The target is a flavin reductase like domain-containing protein from Pseudomonadota.

Target sequence: MNHSIDPRAMRIAFGRFATGVAVVTTLAPDRAPVGLTVNSFSSVSLDPPLVLWGLMQRSALLPVFLESPRFAVNVLAAEQQALSDRFASRADDRFAGVGWEPGGDGMPLLHDALARFECAVEHVFEAGDHLMFLGRVERFEHRDGDPLLFFSSRYAALRPAALAA

Starting nanobody, numbered sequentially along the chain: EVQLQESGGGLVQAGGSLRLSCAASGRTKFIISMGWFRQAPGKEREFVAEIKWASGRTYYADSVKGRFTISRDNAKNTVYLQMNSLKPEDTAVYYCAALNVSRGRKTYWGQGTQVTVSS

The two are predicted to dock like this:
Amino acid sequence: MNHSIDPRAMRIAFGRFATGVAVVTTLAPDRAPVGLTVNSFSSVSLDPPLVLWGLMQRSALLPVFLESPRFAVNVLAAEQQALSDRFASRADDRFAGVGWEPGGDGMPLLHDALARFECAVEHVFEAGDHLMFLGRVERFEHRDGDPLLFFSSRYAALRPAALAA
Amino acid sequence: EVQLQESGGGLVQAGGSLRLSCAASGRTKFIISMGWFRQAPGKEREFVAEIKWASGRTYYADSVKGRFTISRDNAKNTVYLQMNSLKPEDTAVYYCAALNVSRGRKTYWGQGTQVTVSS
């Protein structure tokens, strides 16, 4: 009975919901920076300030994120597609050549991100093939600029405002 | 909830060895580390050793480095403490601890097992 839903069709349907793109970062137990690209970031609450993102349970990074008490969300700007590709890749050292700076407790913060949220892990829970991470925002910053978008399994950009005809 | 059951305590002569075990049961999926603390009579509970569950990275109190070894068997949800070169000052109740993150970061404790090192 569970086989009645076509996973490919479902993935296509999910892709009709346009999202931003973020890189979630943390520190491994040896203090090495770790990060991955997600499009599952959501704001949840202003009071208390909460955010949410999901990680596949089969991710090689699951133990690192589970063991760390904190993470940062780096919302990517339109010009940062290369960072998105980098943190979605299988590269051995995703941070080689990447501009970043330490935030609180050394948390990796990517340079030039549209917004950066430094979070303490509030809760972790199962949601099917993912674990969801609920974070309480401890510090944040943002800048003006256009977002990197993801739609129908492709990167996208905001359309420039059209001139009236 | 997580339940922790220690075993392996007992009486041993100075210079001897003992191996403690702690099996976790219940909601164990989100355990991220397990470890051992000890409490001698009239003293505060003190850290002994910790192992990170996924990575296997270990941490030790200075007083036990080189003598004690913590290890785990992820399939059995069990942590072990191999205690070698035991001294009378190692006499204490040893408590297993597990850090779980499923509903906030919460530490669960066992009931403790007595270790007595005779001179």

All structures and outcomes here are model predictions, untested by experiment.

## Variant 1

The starting nanobody, our first template, receives Phe30→Lys in CDR1 and Lys52→Tyr in CDR2. Phe30 rests on target Val124 and Phe125, and Lys52 on target Glu67. The prediction is essentially unchanged, so the template stays. No reliable pose emerges to explain the tie.

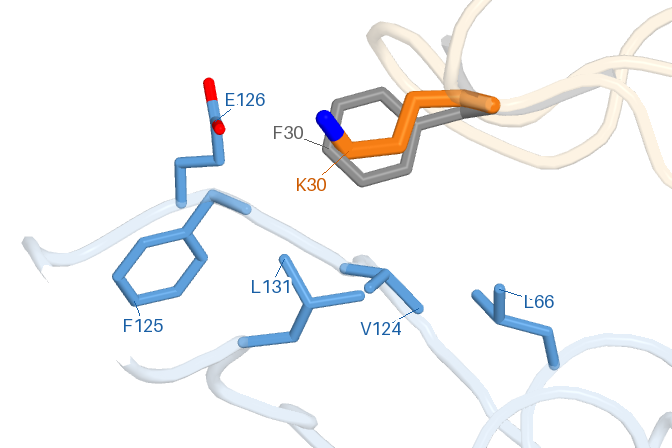
Phe30→Lys overlaid on the template pose, with the old side chain gray, the new one orange, and target residues, including Val124 and Phe125, blue. These views use one predicted model apiece and draw its polar contacts as dashes; the text goes by what most predictions agree on, which may be fewer bonds.

## Variant 2

Arg57→Glu changes a CDR2 residue touching target Pro29, and Gly104→Asp a CDR3 residue whose backbone hydrogen-bonds to target His123. The variant underperforms in silico. Its placement is uncertain, but added negative charge may suit this glutamate-rich surface poorly.

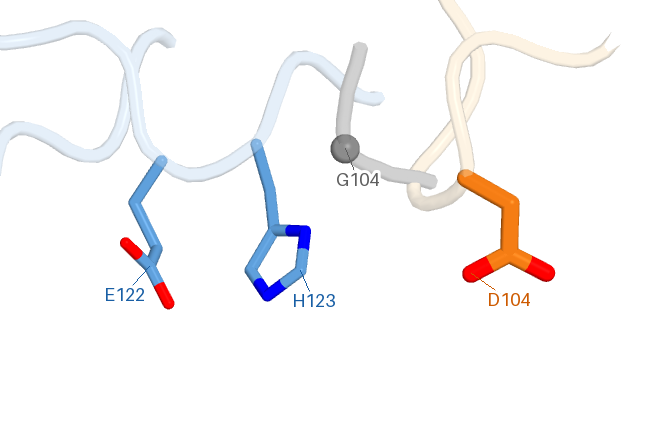
Gly104→Asp beside target Glu122 and His123.

## Variant 3

Arg57→Asp alters the same contact with target Pro29, while Ser102→Asn replaces a CDR3 residue grazing target Val124. This pair comes out behind in the prediction. There is no dependable pose, though an acid at 57 might be repelled by target Asp30.

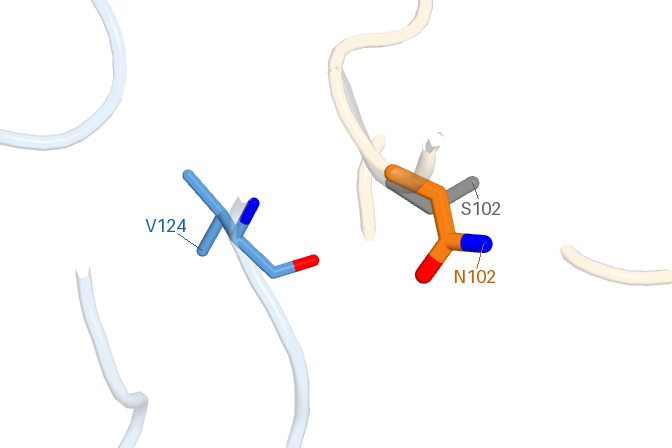
Ser102→Asn near target Val124.

## Variant 4

Phe30→Ala removes the ring lying on target Val124 and Phe125, and Arg57→Tyr replaces the side chain on target Pro29. Together they are predicted to destabilize the complex. The geometry is unresolved, and ring loss alone is an incomplete explanation, since variant 1 also lacks Phe30.

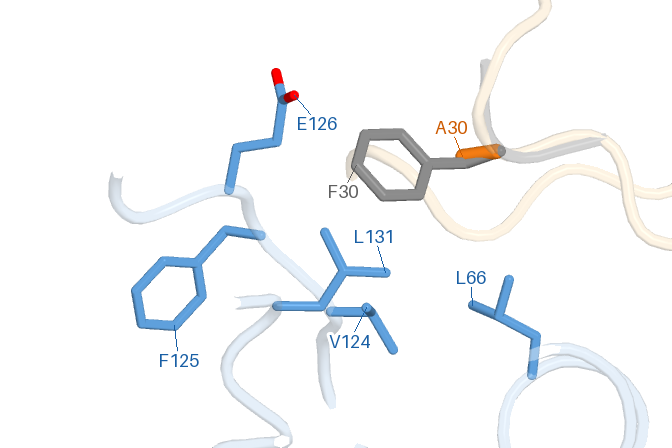
Phe30→Ala overlaid on the template pose, near target Val124 and Phe125.

## Variant 5

Ala54→Tyr and Arg57→Phe both sit in CDR2. Ala54 touches target Pro63 and hydrogen-bonds through its backbone to target Glu67; Arg57 meets target Pro29. The variant outperforms in silico and becomes the template.

Tyr54 keeps the backbone bond and spreads over the target helix at Pro63, Leu66 and Glu67. Phe57 covers the target loop at Pro29 and Asp30. Flat rings pack well against proline and probably bury more surface here, although neither change can be credited alone.

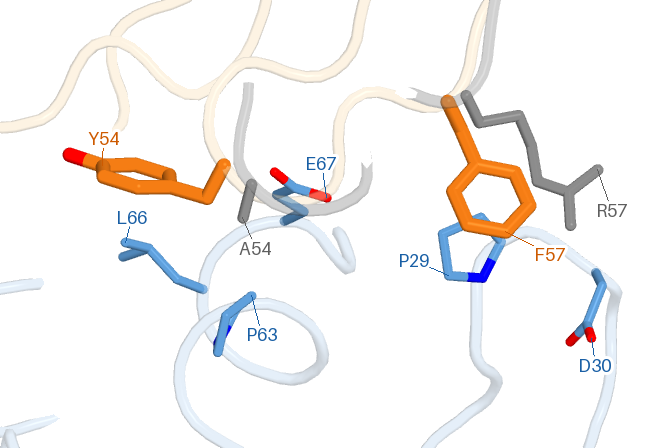
Ala54→Tyr and Arg57→Phe with target Pro29, Asp30, Pro63, Leu66 and Glu67.

## Variant 6

Tyr54→Gly takes the new ring off the target helix, and Arg105→Ile changes the CDR3 residue against target Pro69. The result falls far behind in the prediction. No trustworthy pose is available, but glycine plausibly sacrifices packing and loosens CDR2.

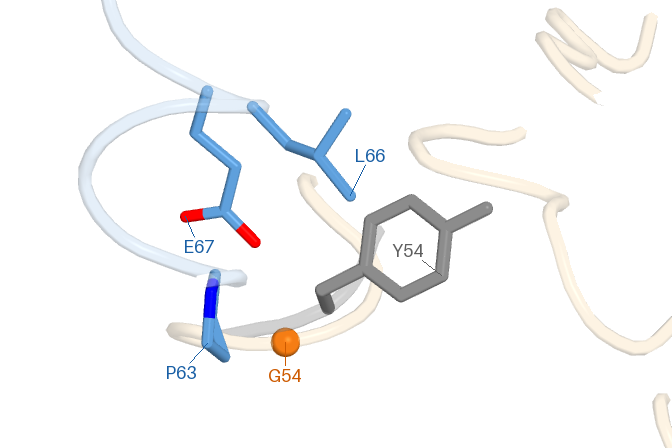
Tyr54→Gly opposite target Pro63, Leu66 and Glu67.

## Variant 7

Next come Phe30→Ile and Gly104→Asn. In this template, Phe30 contacts target Val124, Phe125 and Leu131, while the Gly104 backbone bonds to target Glu122 and His123. The pair is predicted to destabilize the complex severely, and cannot be placed reliably. Asparagine may disturb the close backbone approach in this pose, though isoleucine could also contribute.

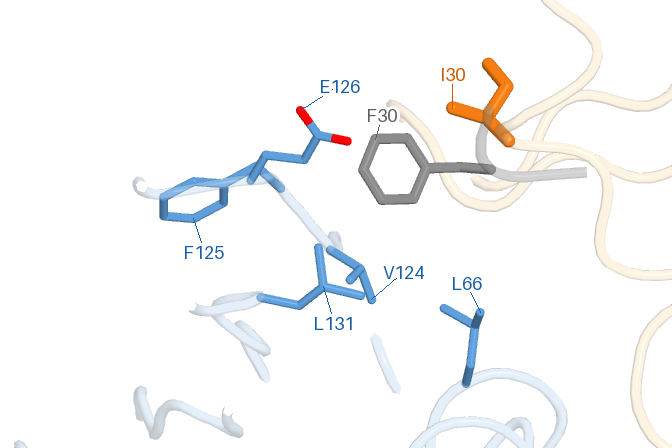
Phe30→Ile near target Val124, Phe125 and Leu131.

## Variant 8

Tyr54→Trp enlarges the ring on the target helix, and Phe57→Ala removes the one on target Pro29 and Asp30. This variant underperforms in silico. Trp54 keeps tyrosine's contacts, but Ala57 makes no lasting ones. Binder Lys52 also leaves target Glu67, while binder Arg103 picks up target His123. Uncovering the target loop seems the likeliest cost.

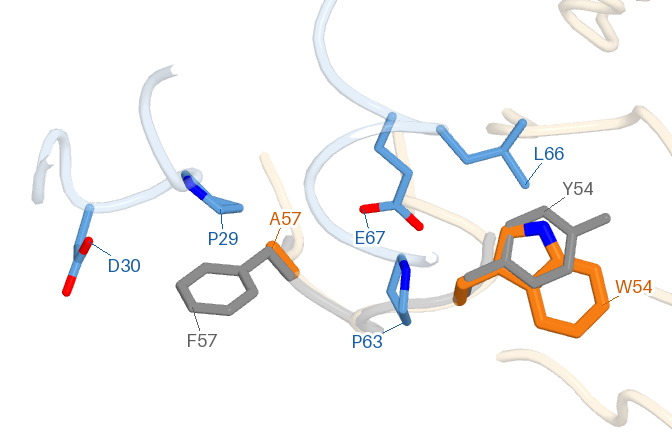
Tyr54→Trp and Phe57→Ala with target Pro29, Asp30, Pro63 and Glu67.

## Variant 9

Phe57→Tyr adds a hydroxyl to the ring on target Pro29 and Asp30, and Arg105→Gly deletes the side chain on target Pro69. The prediction comes out level, and neither change is kept. Tyr57 holds both loop contacts, suggesting either ring serves. Gly105 and Lys52 lose their packing, perhaps offset by binder Arg103 touching and hydrogen-bonding to target His123.

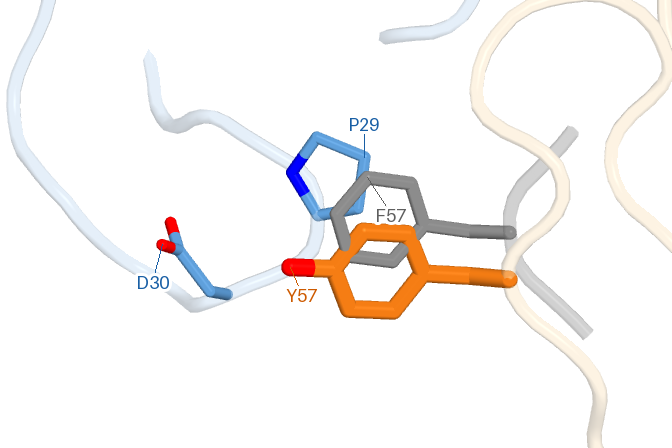
Phe57→Tyr beside target Pro29 and Asp30.

## Variant 10

Trp53→Phe and Tyr59→Trp swap CDR2 aromatics that only brush target Glu67 and Pro29, respectively. The variant ties in silico, leaving the template in place. Phe53 remains peripheral, Trp59 settles against target Pro29, and binder Phe30 reaches target Glu126. These extra contacts apparently add little.

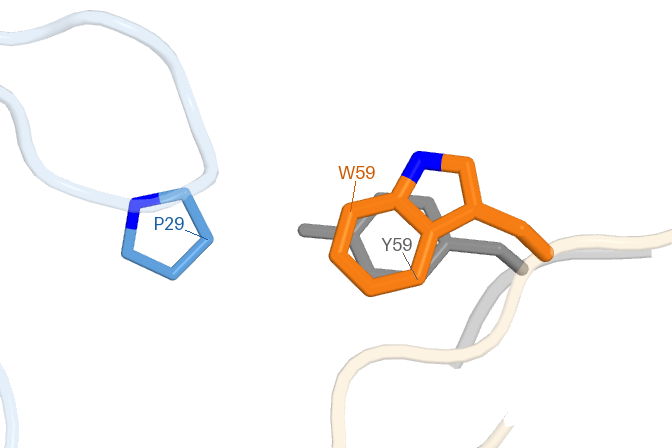
Tyr59→Trp next to target Pro29.

## Variant 11

Phe30→Tyr modifies the ring on target Val124, Phe125 and Leu131, while Arg105→Met replaces the residue on target Pro69. The pair is predicted to stabilize the complex, and both changes carry forward.

The pose shifts. Tyr30 now lies against target Glu126, and Met105 packs along target His123 and Val124, pairing backbone to backbone with the latter. Three binder contacts disappear: Ile32 with target Glu67, Tyr54 with target Leu66, and the Gly104 bond to target Glu122. Flexible, uncharged methionine may help CDR3 fit the target strand, but its effect is not isolated.

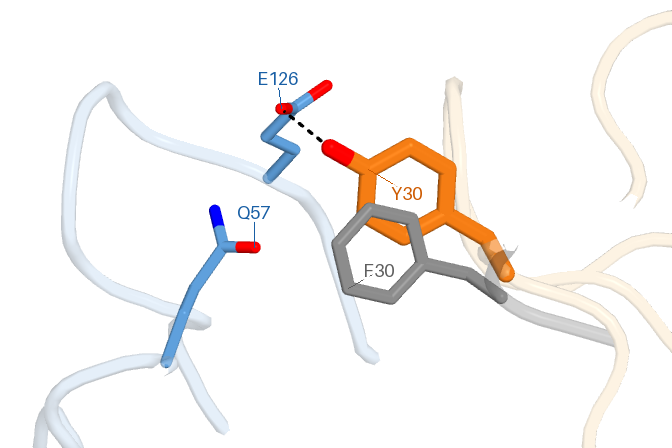
Phe30→Tyr near target Gln57 and Glu126, with the old binder overlaid on the new pose.

## Variant 12

Asn100→Leu and Ser102→Asp both lie in CDR3. Asn100 has no persistent target contact, and Ser102 only skims target Glu126. The variant comes out far ahead in the prediction and becomes the template.

Neither new side chain gains contacts. Instead, the binder's Arg103 backbone hydrogen-bonds to target Glu126, including a main-chain pairing, and binder Lys52 bonds to the backbone of target Glu67. The changes may favor a loop shape that matches the strand, but their own contacts do not explain the gain.

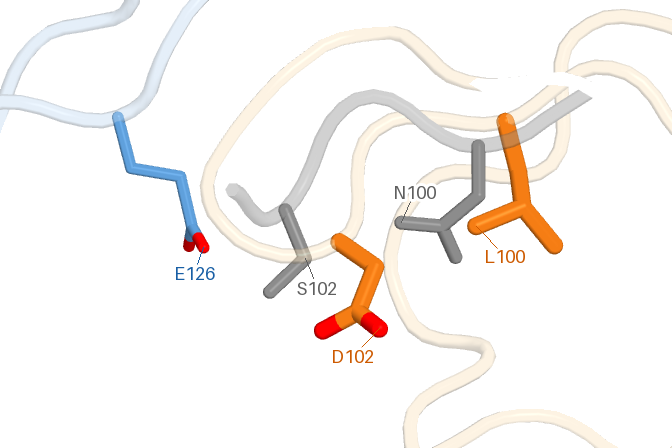
Asn100→Leu and Ser102→Asp with target Glu126.

## Variant 13

This variant combines Tyr30→Pro and Tyr59→Phe. By now, Tyr30 hydrogen-bonds to target Gln57 and nestles among target Gln57, Leu62, Glu126 and Leu131; Tyr59 grazes target Pro29. It underperforms heavily in silico. Pro30 hardly reaches the target and Phe59 has no stable contact, although binder Lys29 gains a salt bridge to target Glu126. Losing Tyr30's packing and hydrogen bond probably dominates.

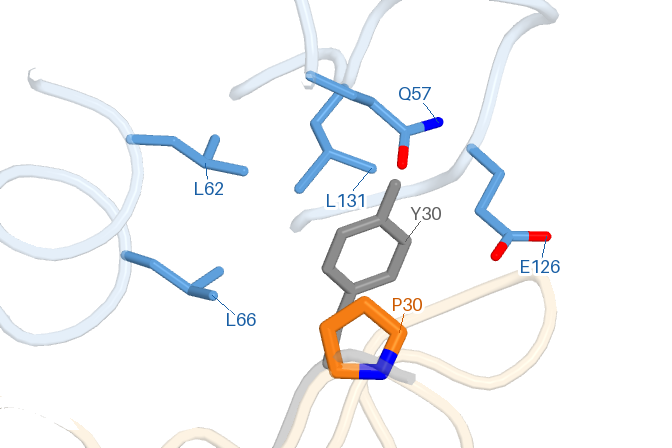
Tyr30→Pro among target Gln57, Leu62, Glu126 and Leu131.

## Variant 14

Arg103→Lys changes the residue whose backbone bonds to target Glu126, and Gly104→Phe one lightly touching target His123, Val124 and Phe125. Predicted stability is about the same, so the template stands. Lys103 retains the main-chain pairing, Phe104 leans on target His123 and Phe125, and binder Tyr30 adds target Leu66. Backbone pairing seems to matter more than these side chains, and glycine appears dispensable in this pose.

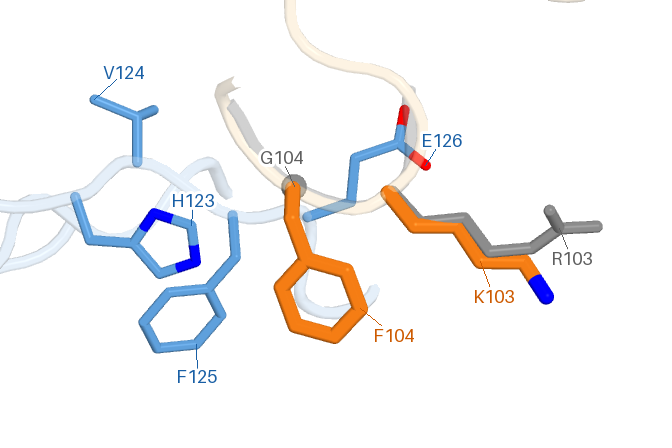
Arg103→Lys and Gly104→Phe along target His123 to Glu126.

## Variant 15

Lys29→Arg alters a CDR1 residue just reaching target Gln57. Ser55→Arg replaces a CDR2 residue that touches target Pro29 and bonds to target Glu67 through both backbone and hydroxyl. The pair comes out behind in the prediction. Arg29 stays marginal. Arg55 lies against Glu67 and keeps the backbone bond, but loses the side-chain bond and the Pro29 contact. Serine's compact fit likely matters more than opposite charge.

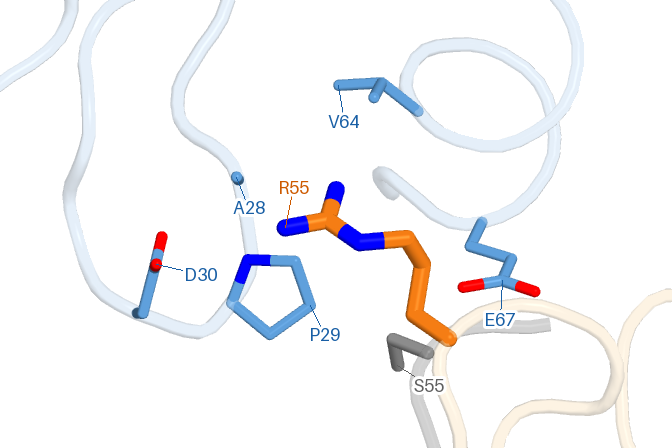
Ser55→Arg near target Pro29, Asp30 and Glu67.

## Variant 16

Ile32→Glu changes the CDR1 residue resting on target Leu66, and Gly104→Ser adds a side chain where the binder skims target His123 to Phe125. The changes are predicted to destabilize the complex greatly. No credible pose results, but placing a charge against leucine, near target Glu67, is a plausible cause.

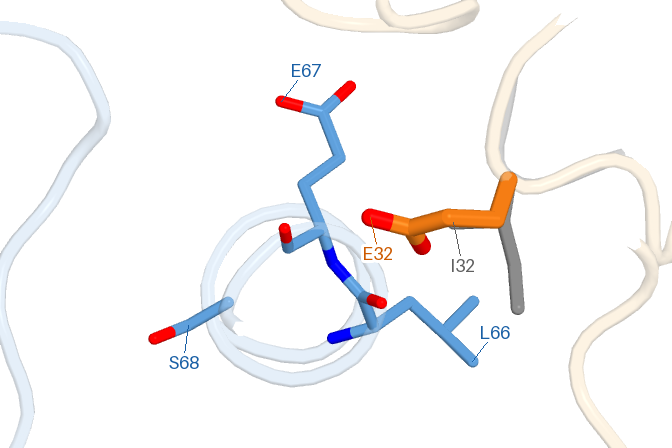
Ile32→Glu overlaid on the template pose, near target Leu66, Glu67 and Ser68.

## What the predictions favor

The best design is variant 12, far ahead of the start in the prediction and with a confidently modelled interface. It carries Phe30→Tyr, Ala54→Tyr, Arg57→Phe, Asn100→Leu, Ser102→Asp and Arg105→Met.

Final sequence: EVQLQESGGGLVQAGGSLRLSCAASGRTKYIISMGWFRQAPGKEREFVAEIKWYSGFTYYADSVKGRFTISRDNAKNTVYLQMNSLKPEDTAVYYCAALLVDRGMKTYWGQGTQVTVSS

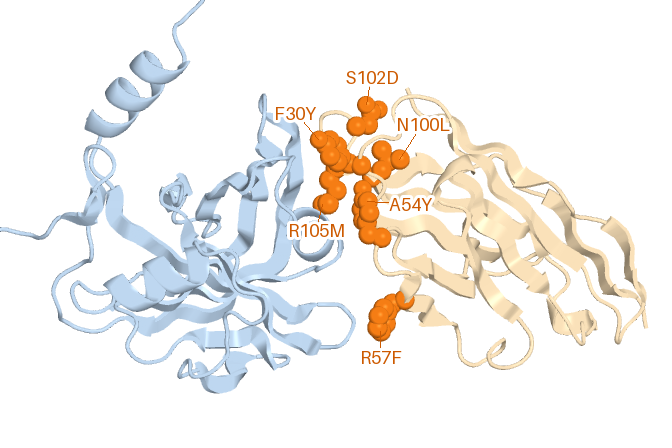
The final complex, with the target pale blue, the binder pale orange, and side chains differing from the start as orange spheres.

The predictions favor aromatic rings at three binder positions: Tyr30 beside target Gln57 and Leu131, Tyr54 on the helix around target Pro63, and phenylalanine or tyrosine at 57 over target Pro29. Hydrophobic Ile32 covers target Leu66, while Lys52, small Ser55 and the CDR2 backbone hydrogen-bond to target Glu67.

In CDR3, the favored arrangement pairs the backbones of 103 and 105 with target Glu126 and Val124. Binder Val101 and Met105 supply nonpolar packing, and Leu100 with Asp102 probably helps indirectly.

Because changes come in pairs, individual warnings are inferences. The predictions argue against removing the final design's three interface rings, placing acids at 32 or 57, putting bulky arginine at 55, or using small polar residues at 104.